A helical protein surface that mixes oily side chains with polar and charged ones poses a double problem: a binder must cover the hydrophobic parts while giving partners to any polar groups it takes out of water. Here that surface belongs to the phospholipid transport system transporter-binding protein from Thalassotalea, and the binder is a nanobody. Every structure and outcome below is a prediction, with no measurement of binding behind it.

Target sequence: MTVKITMNDDGIALAGELTQATITQALEKQSVRFFEQKNVTIDLAGIVKVDTAGLAWLLTLVELASSQSSKVCFTHLSTELQNLVKLSAVDSFLPSH

Starting nanobody: QVKLQESGGGLVQPGGSLRLSCASSVPLKGILIMGWYRQAPGKQRELVAGILRSGLPSYADSVKGRFTISRDDAKNTVFLQMNSLTTEDTAVYYCNARLLLSGGLYRYWGQGTQVTVSS

Modelled complex:
């Protein structure tokens, strides 16, 4: 139902779903704190469902990181997310390992 | 609804240059991604270049180093500077906008502008 956020010294982990239903104003407000460090890794291993609203939100995190002079990298992208990125032709905008 | 109007296509010799323009009916700051696609006769439409509203560009491998995408927020216009053109660049070029709205990313297309590279 919601996106769970775990922030620690090793980075940020997201769990749950990244969908129209879960990308809320509250989540967007929480993400402002993601980029206080210069380099931020966001682990997506816990994401079990993603749609185009979720993908758009990840792209807004890239924009937010840039605006705060931070760099973001996403790890453990699911096959579903990788396919959505390719179908949407945005793979070069979404830094990942 | 977003309306996109391409211009700047035409006939050019190999090695020549063209600059395409795409005017948007809405402010560019409301558009997450502006992009250029192209479709040659008998081929599938393919991505050429894209630019996030932050200004971060992306290019297809076939055009890197030759094409430059840019944006002018004051004119609500995105540009594609195409240098060192070859006959392989002959296609209809389409402007594309992707907006983040309730429900996700929505796509809007222009009507296209013809680019022909021929000696």
């Amino acid at each position: 139902m919601t996106v769970k956020i775990t922030m620690n010294d090793d980075g940020i982990a997201l769990a749950g779903e990244l969908t129209q239903a879960t990308i809320t104003q509250a989540l967007e407000k929480q993400s402002v704190r993601f980029f206080e460090q210069k380099n931020v890794t966001i682990d997506l291993a816990g994401i079990v469902k993603v749609d185009t609203a979720g993908l758009a939100w990840l792209l807004t995190l890239v924009e937010l990181a840039s605006s705060q002079s931070s760099k973001v990298c996403f790890t453990h992208l699911s096959t579903e997310l990788q396919n959505l990125v390719k179908l949407s032709a945005v793979d070069s905008f979404l830094p990942s390992h | 609804q977003v309306k996109l109007q391409e211009s700047g296509g035409g006939l050019v010799q190999p090695g020549g240059s063209l600059r395409l323009s795409c005017a948007s009916s809405v402010p560019l700051k409301g558009i997450l991604i502006m992009g250029w696609y192209r479709q040659a006769p008998g081929k599938q439409r393919e991505l050429v270049a894209g630019i996030l509203r932050s200004g971060l560009p992306s290019y297809a491998d076939s055009v890197k180093g030759r094409f430059t995408i840019s944006r002018d927020d004051a004119k609500n216009t995105v540009f594609l500077q195409m240098n060192s053109l070859t006959t392989e660049d002959t296609a209809v070029y389409y402007c594309n906008a992707r907006l983040l709205l309730s429900g996700g990313l929505y796509r809007y297309w222009g009507q296209g502008t013809q680019v022909t590279v021929s000696s």

Numbering runs sequentially along each chain, not by an antibody scheme. Residues belong to the binder unless marked as the target's, and CDR1 to CDR3 are its binding loops.

## Design 1: position 56

Q: What does p.Leu56Arg in CDR2 do to the starting design?

A: It is predicted to weaken binding. Leu56 only grazes target Phe93, yet with arginine the model cannot place the binder reliably. A charge may be unwelcome beside this hydrophobic surface.

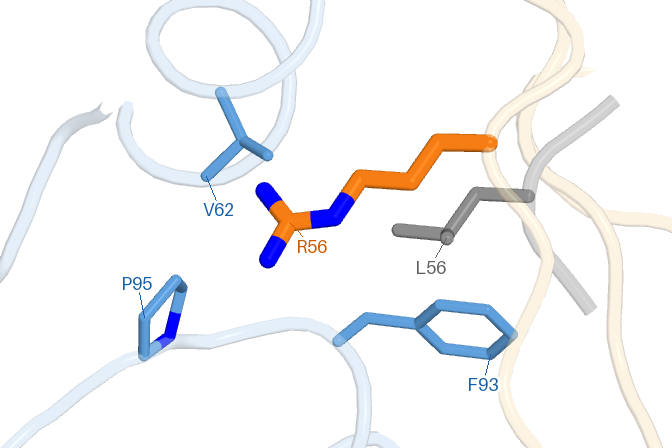
The site of p.Leu56Arg, with the old side chain in gray, the new one in orange, and target Val62, Phe93 and Pro95 in blue. These views use one predicted model apiece and draw its polar contacts as dashes; only those that persist from model to model count as bonds in the text.

## Design 2: position 58

Q: How does p.Ser58Asp in CDR2 fare?

A: It scores below the start. Ser58 hydrogen-bonds to target Ser92 and rests against target Phe93. The variant has no dependable bound structure, but burying a carboxylate against an aromatic ring is a plausible cost.

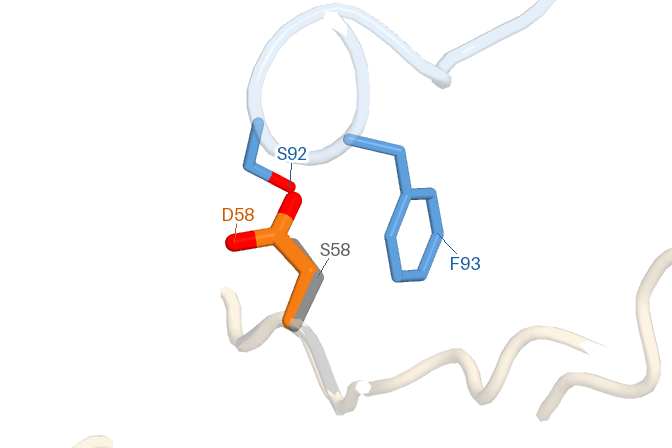
The p.Ser58Asp variant overlaid on the earlier pose, with target Ser92 and Phe93.

## Design 3: positions 56, 58 and 105

Q: What follows from p.Leu56Lys + p.Ser58Pro + p.Leu105Ala?

A: Predicted affinity decreases from the start. Proline lacks the hydroxyl that bonds to target Ser92, lysine brings charge near target Phe93, and alanine shortens a CDR3 side chain that meets target Ala56. The pose is uncertain, and the three effects cannot be separated.

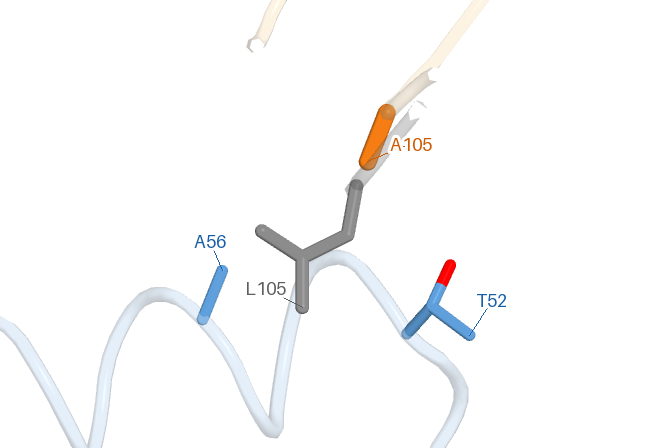
A view of p.Leu105Ala, superposed on the earlier pose beside target Thr52 and Ala56.

## Design 4: position 32

Q: What is the effect of p.Leu32Val in CDR1?

A: By the model, this design is less likely to bind than the start. Leu32 lies against target Ala56 and Leu59. Valine branches closer to the backbone and may alter the loop, though no trustworthy pose is available to show it.

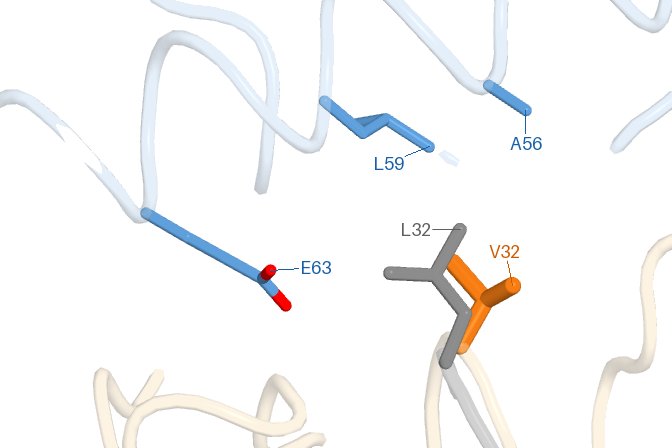
The substitution p.Leu32Val near target Ala56, Leu59 and Glu63.

## Design 5: position 52

Q: How does p.Leu52Tyr in CDR2 compare with the start?

A: It is predicted to strengthen binding and becomes the best design so far. Leucine contacts only target Phe93, whereas tyrosine spans target Val62, Glu63 and Phe93 and hydrogen-bonds to the last one's backbone. The wider coverage probably helps. Elsewhere, framework Tyr37 bonds to the backbone of target Ala89 and Leu47 reaches target Phe93, while Leu32 loses its packing and Ser58 its hydrogen bond.

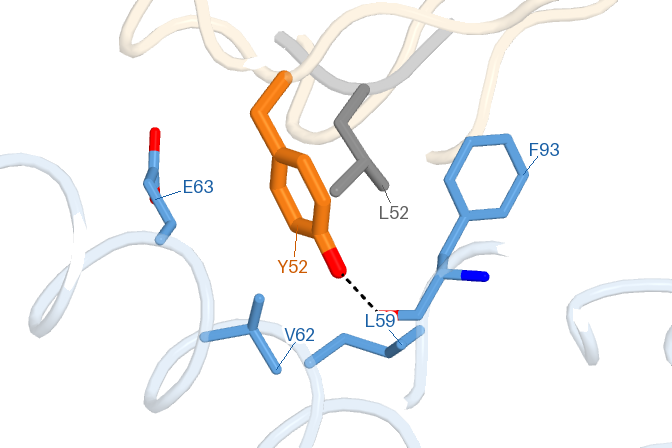
The substitution p.Leu52Tyr among target Leu59, Val62, Glu63 and Phe93.

## Design 6: positions 50 and 100

Q: With Tyr52 in place, what does p.Gly50Asn + p.Leu100Ile do?

A: The pair scores far below design 5. Gly50 sits just within reach of target Phe93, and Leu100 brushes target Ala56 and Thr60. The variant has no settled pose, and such light contacts do not explain the large drop.

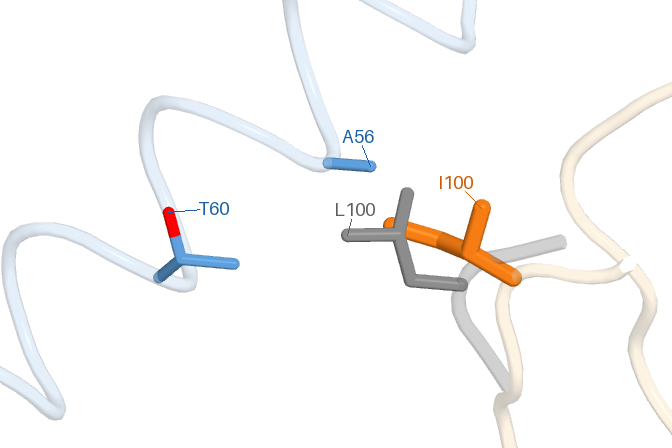
An overlay of p.Leu100Ile on the earlier pose, with target Ala56 and Thr60.

## Design 7: positions 52, 54 and 98

Q: What comes of p.Tyr52Leu + p.Ser54Tyr + p.Arg98Gln?

A: Predicted affinity is about unchanged, so design 5 stays. Leu52 meets target Leu59 but gives up target Val62 and the bond to target Phe93. Tyr54 engages target Glu63 as serine does. In CDR3, Gln98 keeps a bond to the target backbone at Ser88 but not at Ala89. Gains and losses may cancel.

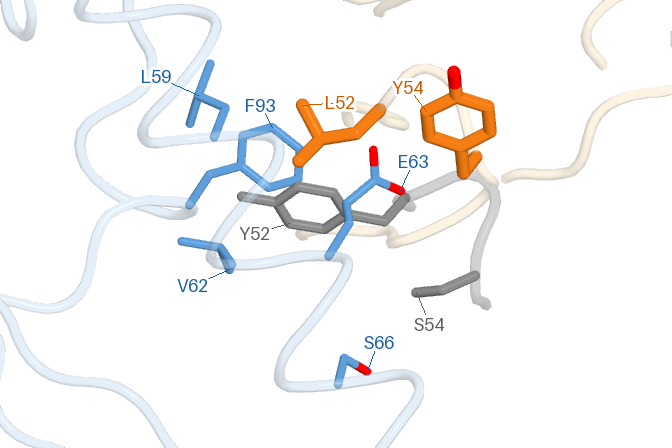
The pair p.Tyr52Leu + p.Ser54Tyr with target Leu59, Val62, Glu63, Ser66 and Phe93.

## Design 8: three aromatic residues

Q: And p.Tyr52Phe + p.Ser54Tyr + p.Arg98Tyr at the same positions?

A: This set is computed to be favorable and is carried forward. Phe52 retains the ring contacts with target Val62, Glu63 and Phe93, without the hydrogen bond. Tyr54 leans on target Glu63 but loses its backbone bond there. Tyr98 keeps arginine's bonds to the backbone of target Ser88 and Ala89 and adds contact with target Val90. Extra hydrophobic burial, including Leu32 and Ile33 against target Leu59, may explain the shared gain.

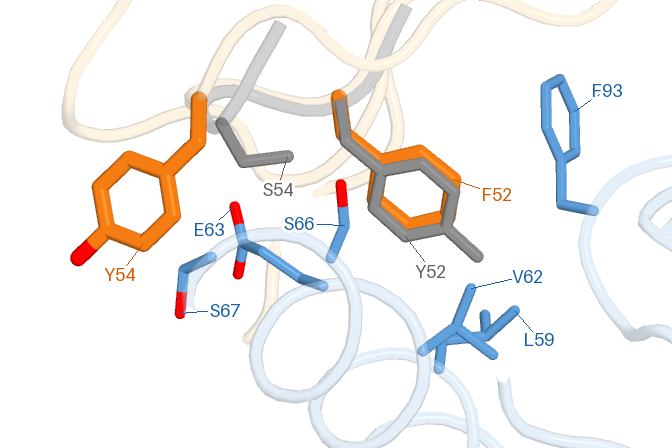
The pair p.Tyr52Phe + p.Ser54Tyr with target Leu59, Val62, Glu63, Ser66, Ser67 and Phe93.

## Design 9: positions 105 and 107

Q: What happens with p.Leu105Ile + p.Arg107His in CDR3?

A: Predicted affinity increases over design 8, making this the best design so far. Position 105 moves from target Thr52, Leu55 and Ala56 to target Leu55 and Ser88. His107 keeps only arginine's bond to the backbone of target Ser88. The benefit may arise in CDR2, where Phe52 gains target Leu59, Leu56 gains target Val62, and the Gly55 backbone bonds to target Glu63.

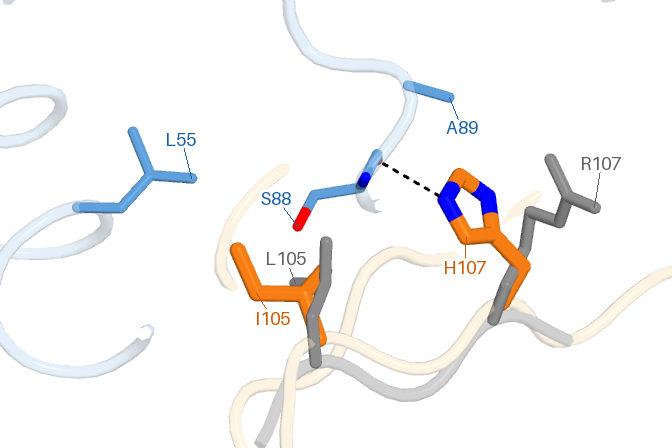
The pair p.Leu105Ile + p.Arg107His near target Leu55, Ser88 and Ala89, with the old binder overlaid on the new pose.

## Design 10: positions 56, 100 and 105

Q: How does p.Leu56Ile + p.Leu100Ile + p.Ile105Ser fare?

A: It is predicted to weaken binding greatly. Leu56 touches target Val62, Glu63 and Ser66, while isoleucine reaches only the last. Ile100 loses target Thr52, and Ser105 trades packing for hydrogen bonds to that threonine. The new polar contacts apparently cannot repay the lost packing.

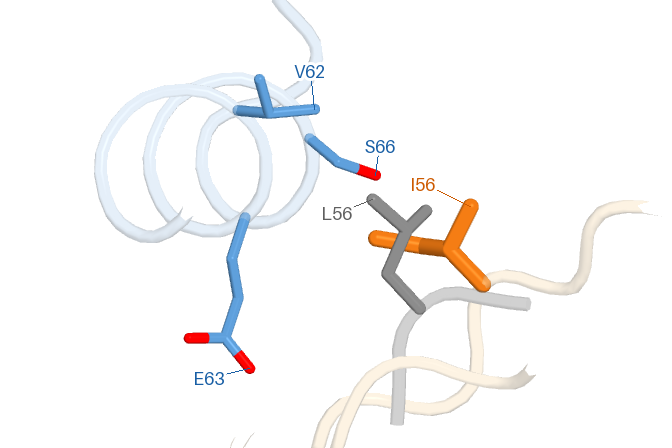
The substitution p.Leu56Ile beside target Val62, Glu63 and Ser66.

## Design 11: positions 32, 52 and 58

Q: What does p.Leu32Asn + p.Phe52Tyr + p.Ser58Lys do?

A: It scores about level with design 9, which is retained. Position 32 is marginal to the interface either way. Tyr52 bonds to the backbone of target Phe93 and Lys58 to that of target Ser92, while Ile105 leaves target Leu55. The added hydrogen bonds bring no net predicted gain.

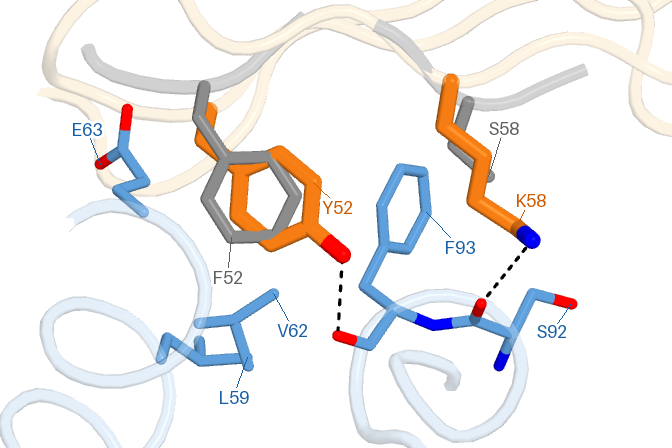
The pair p.Phe52Tyr + p.Ser58Lys with target Leu59, Val62, Glu63, Ser92 and Phe93.

## Design 12: positions 52 and 55

Q: What is the outcome of p.Phe52Tyr + p.Gly55Glu?

A: The pair is computed to be strongly unfavorable. Tyr52 makes its usual contacts, but positions 54, 55 and 56 all lose their backbone bonds to target Glu63, although Arg53 gains a salt bridge to it. Glu55, which finds no stable partner, is the likelier cause: it may repel the target's carboxylate or distort a turn that needs glycine.

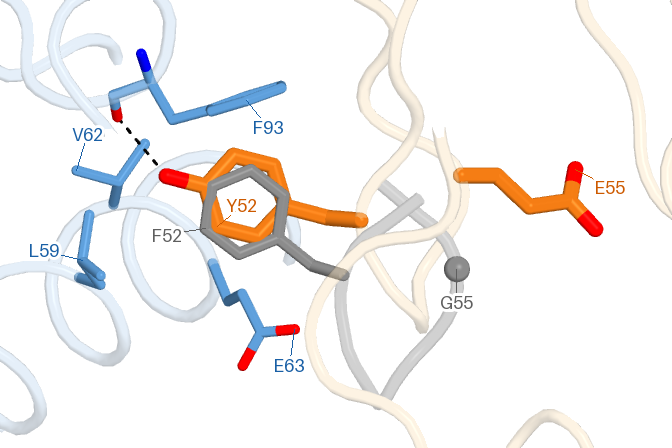
The pair p.Phe52Tyr + p.Gly55Glu near target Leu59, Val62, Glu63 and Phe93.

## Design 13: positions 32, 53 and 55

Q: What about p.Leu32Asp + p.Arg53Thr + p.Gly55Ala?

A: By the model, it is far less likely to bind than design 9. The backbones of Arg53 and Gly55 both bond to target Glu63, so replacing them may disturb that grip. Asp32 also brings charge near target Ala56 and Leu59. Without a reliable pose, these remain guesses.

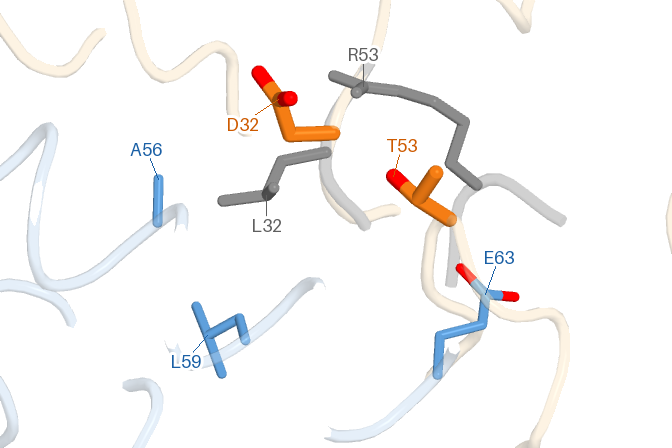
The pair p.Leu32Asp + p.Arg53Thr superposed on the earlier pose, with target Ala56, Leu59 and Glu63.

## Design 14: position 53

Q: What does p.Arg53His do alone?

A: Predicted affinity decreases. Arg53 bonds through its backbone to target Glu63, whereas histidine hardly reaches that residue. The side chain seems to influence where the main chain sits.

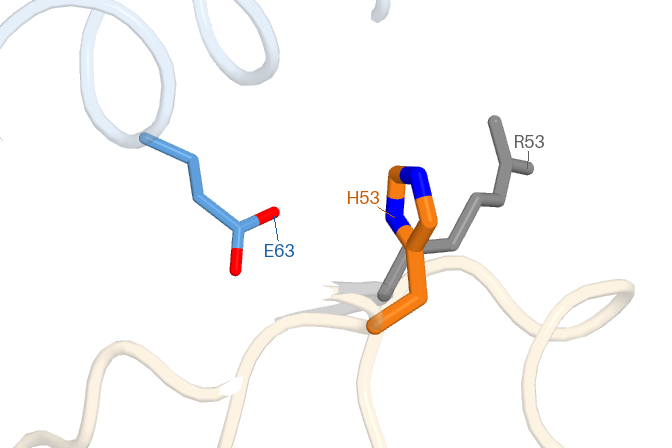
The substitution p.Arg53His next to target Glu63.

## Design 15: positions 50, 52 and 105

Q: How does p.Gly50Ser + p.Phe52Lys + p.Ile105Val compare?

A: It scores far below design 9. Lysine replaces the ring covering target Leu59, Val62, Glu63 and Phe93, serine adds bulk near target Phe93, and valine shortens the side chain meeting target Leu55 and Ser88. The binder's placement is unresolved, and any of the three could contribute.

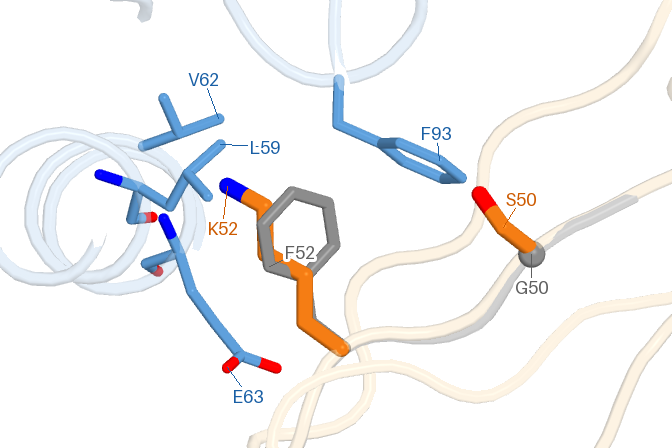
The pair p.Phe52Lys + p.Gly50Ser overlaid on the earlier pose, with target Leu59, Val62, Glu63 and Phe93.

## Design 16: position 50

Q: What is the effect of p.Gly50Asn by itself?

A: Predicted affinity decreases sharply. Glycine scarcely contacts target Phe93, so its value may lie in leaving room for that ring, though the variant yields no credible pose to confirm this. The same substitution could account for the drop in design 6.

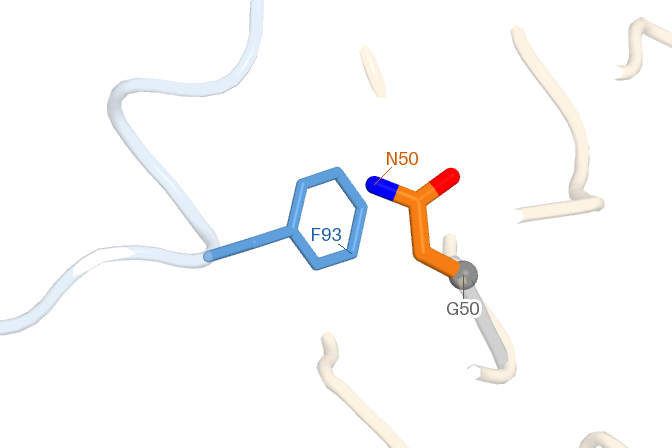
The p.Gly50Asn variant placed on the earlier pose, beside target Phe93.

## Design 17: positions 32, 52 and 98

Q: What follows from p.Leu32Asn + p.Phe52Tyr + p.Tyr98Arg?

A: It scores above design 9 and becomes the best design so far. Asn32 stays peripheral, and Tyr52 restores the bond to the backbone of target Phe93. Arg98 still bonds to the backbone of target Ala89 but gives up packing against target Val90 and Phe93. Nearby, Leu100 gains target Leu55, while Ile105 and the Leu101 backbone engage target Thr52. Design 11 shares the first two substitutions without a gain, so restoring Arg98 or keeping Ser58 may matter.

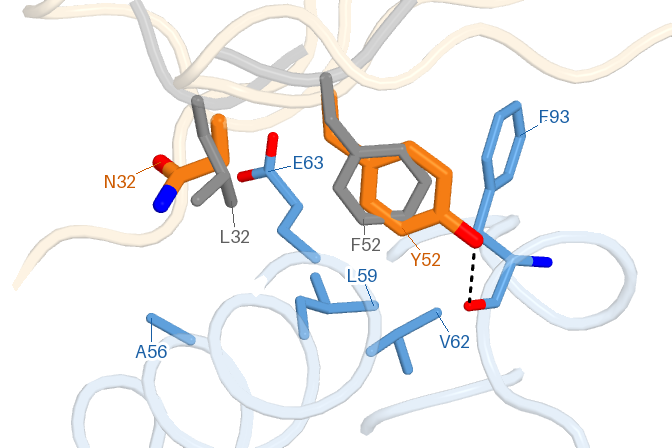
The pair p.Phe52Tyr + p.Leu32Asn with target Ala56, Leu59, Val62, Glu63 and Phe93.

## Design 18: positions 56 and 100

Q: What does p.Leu56Met + p.Leu100Trp do to design 17?

A: It is predicted to weaken binding severely. Leu56 fits against target Val62, Glu63 and Ser66, and Leu100 against target Leu55 and Ala56. Tryptophan may be too bulky or methionine too flexible, but the model offers no firm pose to distinguish them.

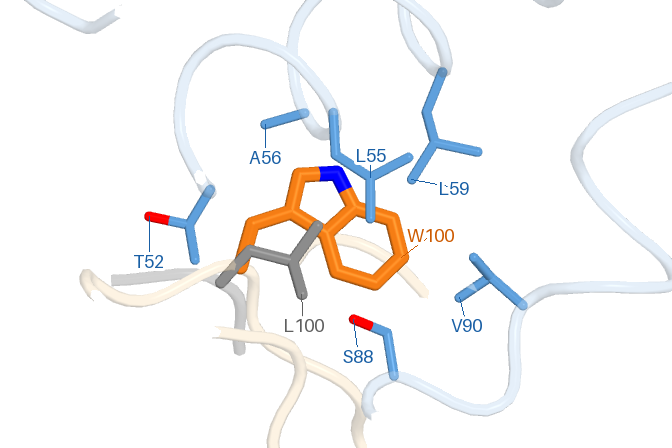
An overlay of p.Leu100Trp on the earlier pose, with target Thr52, Leu55, Ala56, Leu59, Ser88 and Val90.

## Design 19: positions 52, 54 and 100

Q: How does p.Tyr52Phe + p.Tyr54Leu + p.Leu100Phe fare?

A: The set is computed to be highly unfavorable. Phe52 loses the bond to target Phe93 but gains target Leu59, Leu54 keeps the contacts with target Glu63, and Phe100 adds target Leu59 and Ser88. These contacts leave the large loss unexplained.

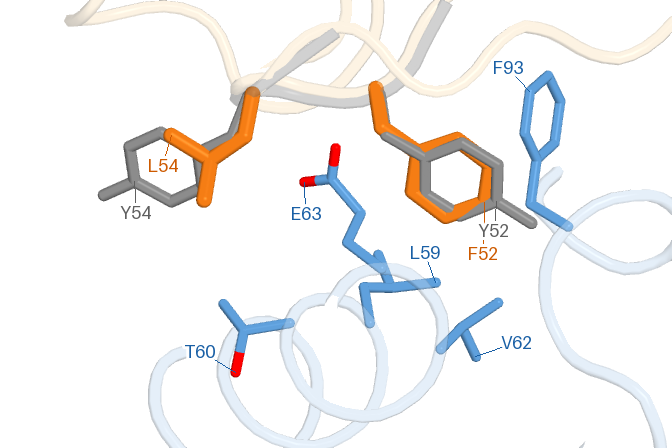
The pair p.Tyr52Phe + p.Tyr54Leu with target Leu59, Thr60, Val62, Glu63 and Phe93.

## What the predictions favor

The overall best is design 17, which scores far above the start and carries p.Leu32Asn + p.Leu52Tyr + p.Ser54Tyr + p.Leu105Ile + p.Arg107His. Its interface is modelled with confidence.

Final sequence: QVKLQESGGGLVQPGGSLRLSCASSVPLKGINIMGWYRQAPGKQRELVAGIYRYGLPSYADSVKGRFTISRDDAKNTVFLQMNSLTTEDTAVYYCNARLLLSGGIYHYWGQGTQVTVSS

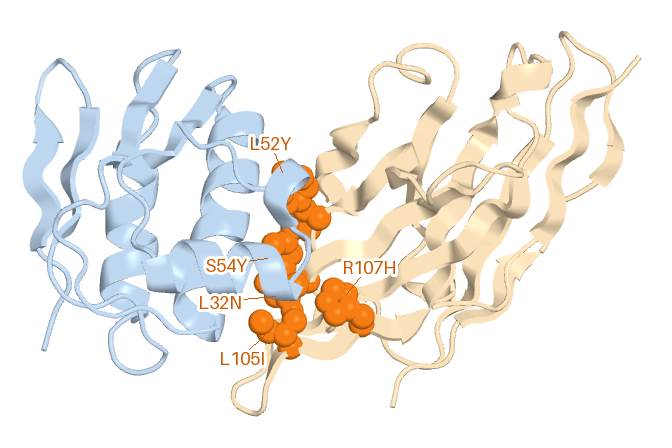
The final complex, with the target in pale blue, the binder in pale orange, and side chains that differ from the start as orange spheres.

The predictions favor an aromatic ring at binder position 52, spanning target Val62, Glu63 and Phe93. Tyrosine there is the only gain traced to a single substitution. Ile33, Leu47 and Ser58 also surround target Phe93, with Gly50 apparently leaving it space. The backbone of residues 53 to 56 holds target Glu63, and the preferred loop keeps Arg53, Gly55 and Leu56.

In CDR3, the model prefers medium aliphatic side chains: Leu100 against target Leu55 and Ala56, and Ile105 against target Thr52, Leu87 and Ser88. Hydrogen-bond donors at 98 and 107 suit the target backbone from Leu87 to Ala89.

Single substitutions argue against Val32, Asn50, His53, Arg56 and Asp58. Less certainly, because they come only in combinations, the predictions also disfavor lysine at 52, a side chain at 55, a large aromatic at 100 and a smaller residue at 105.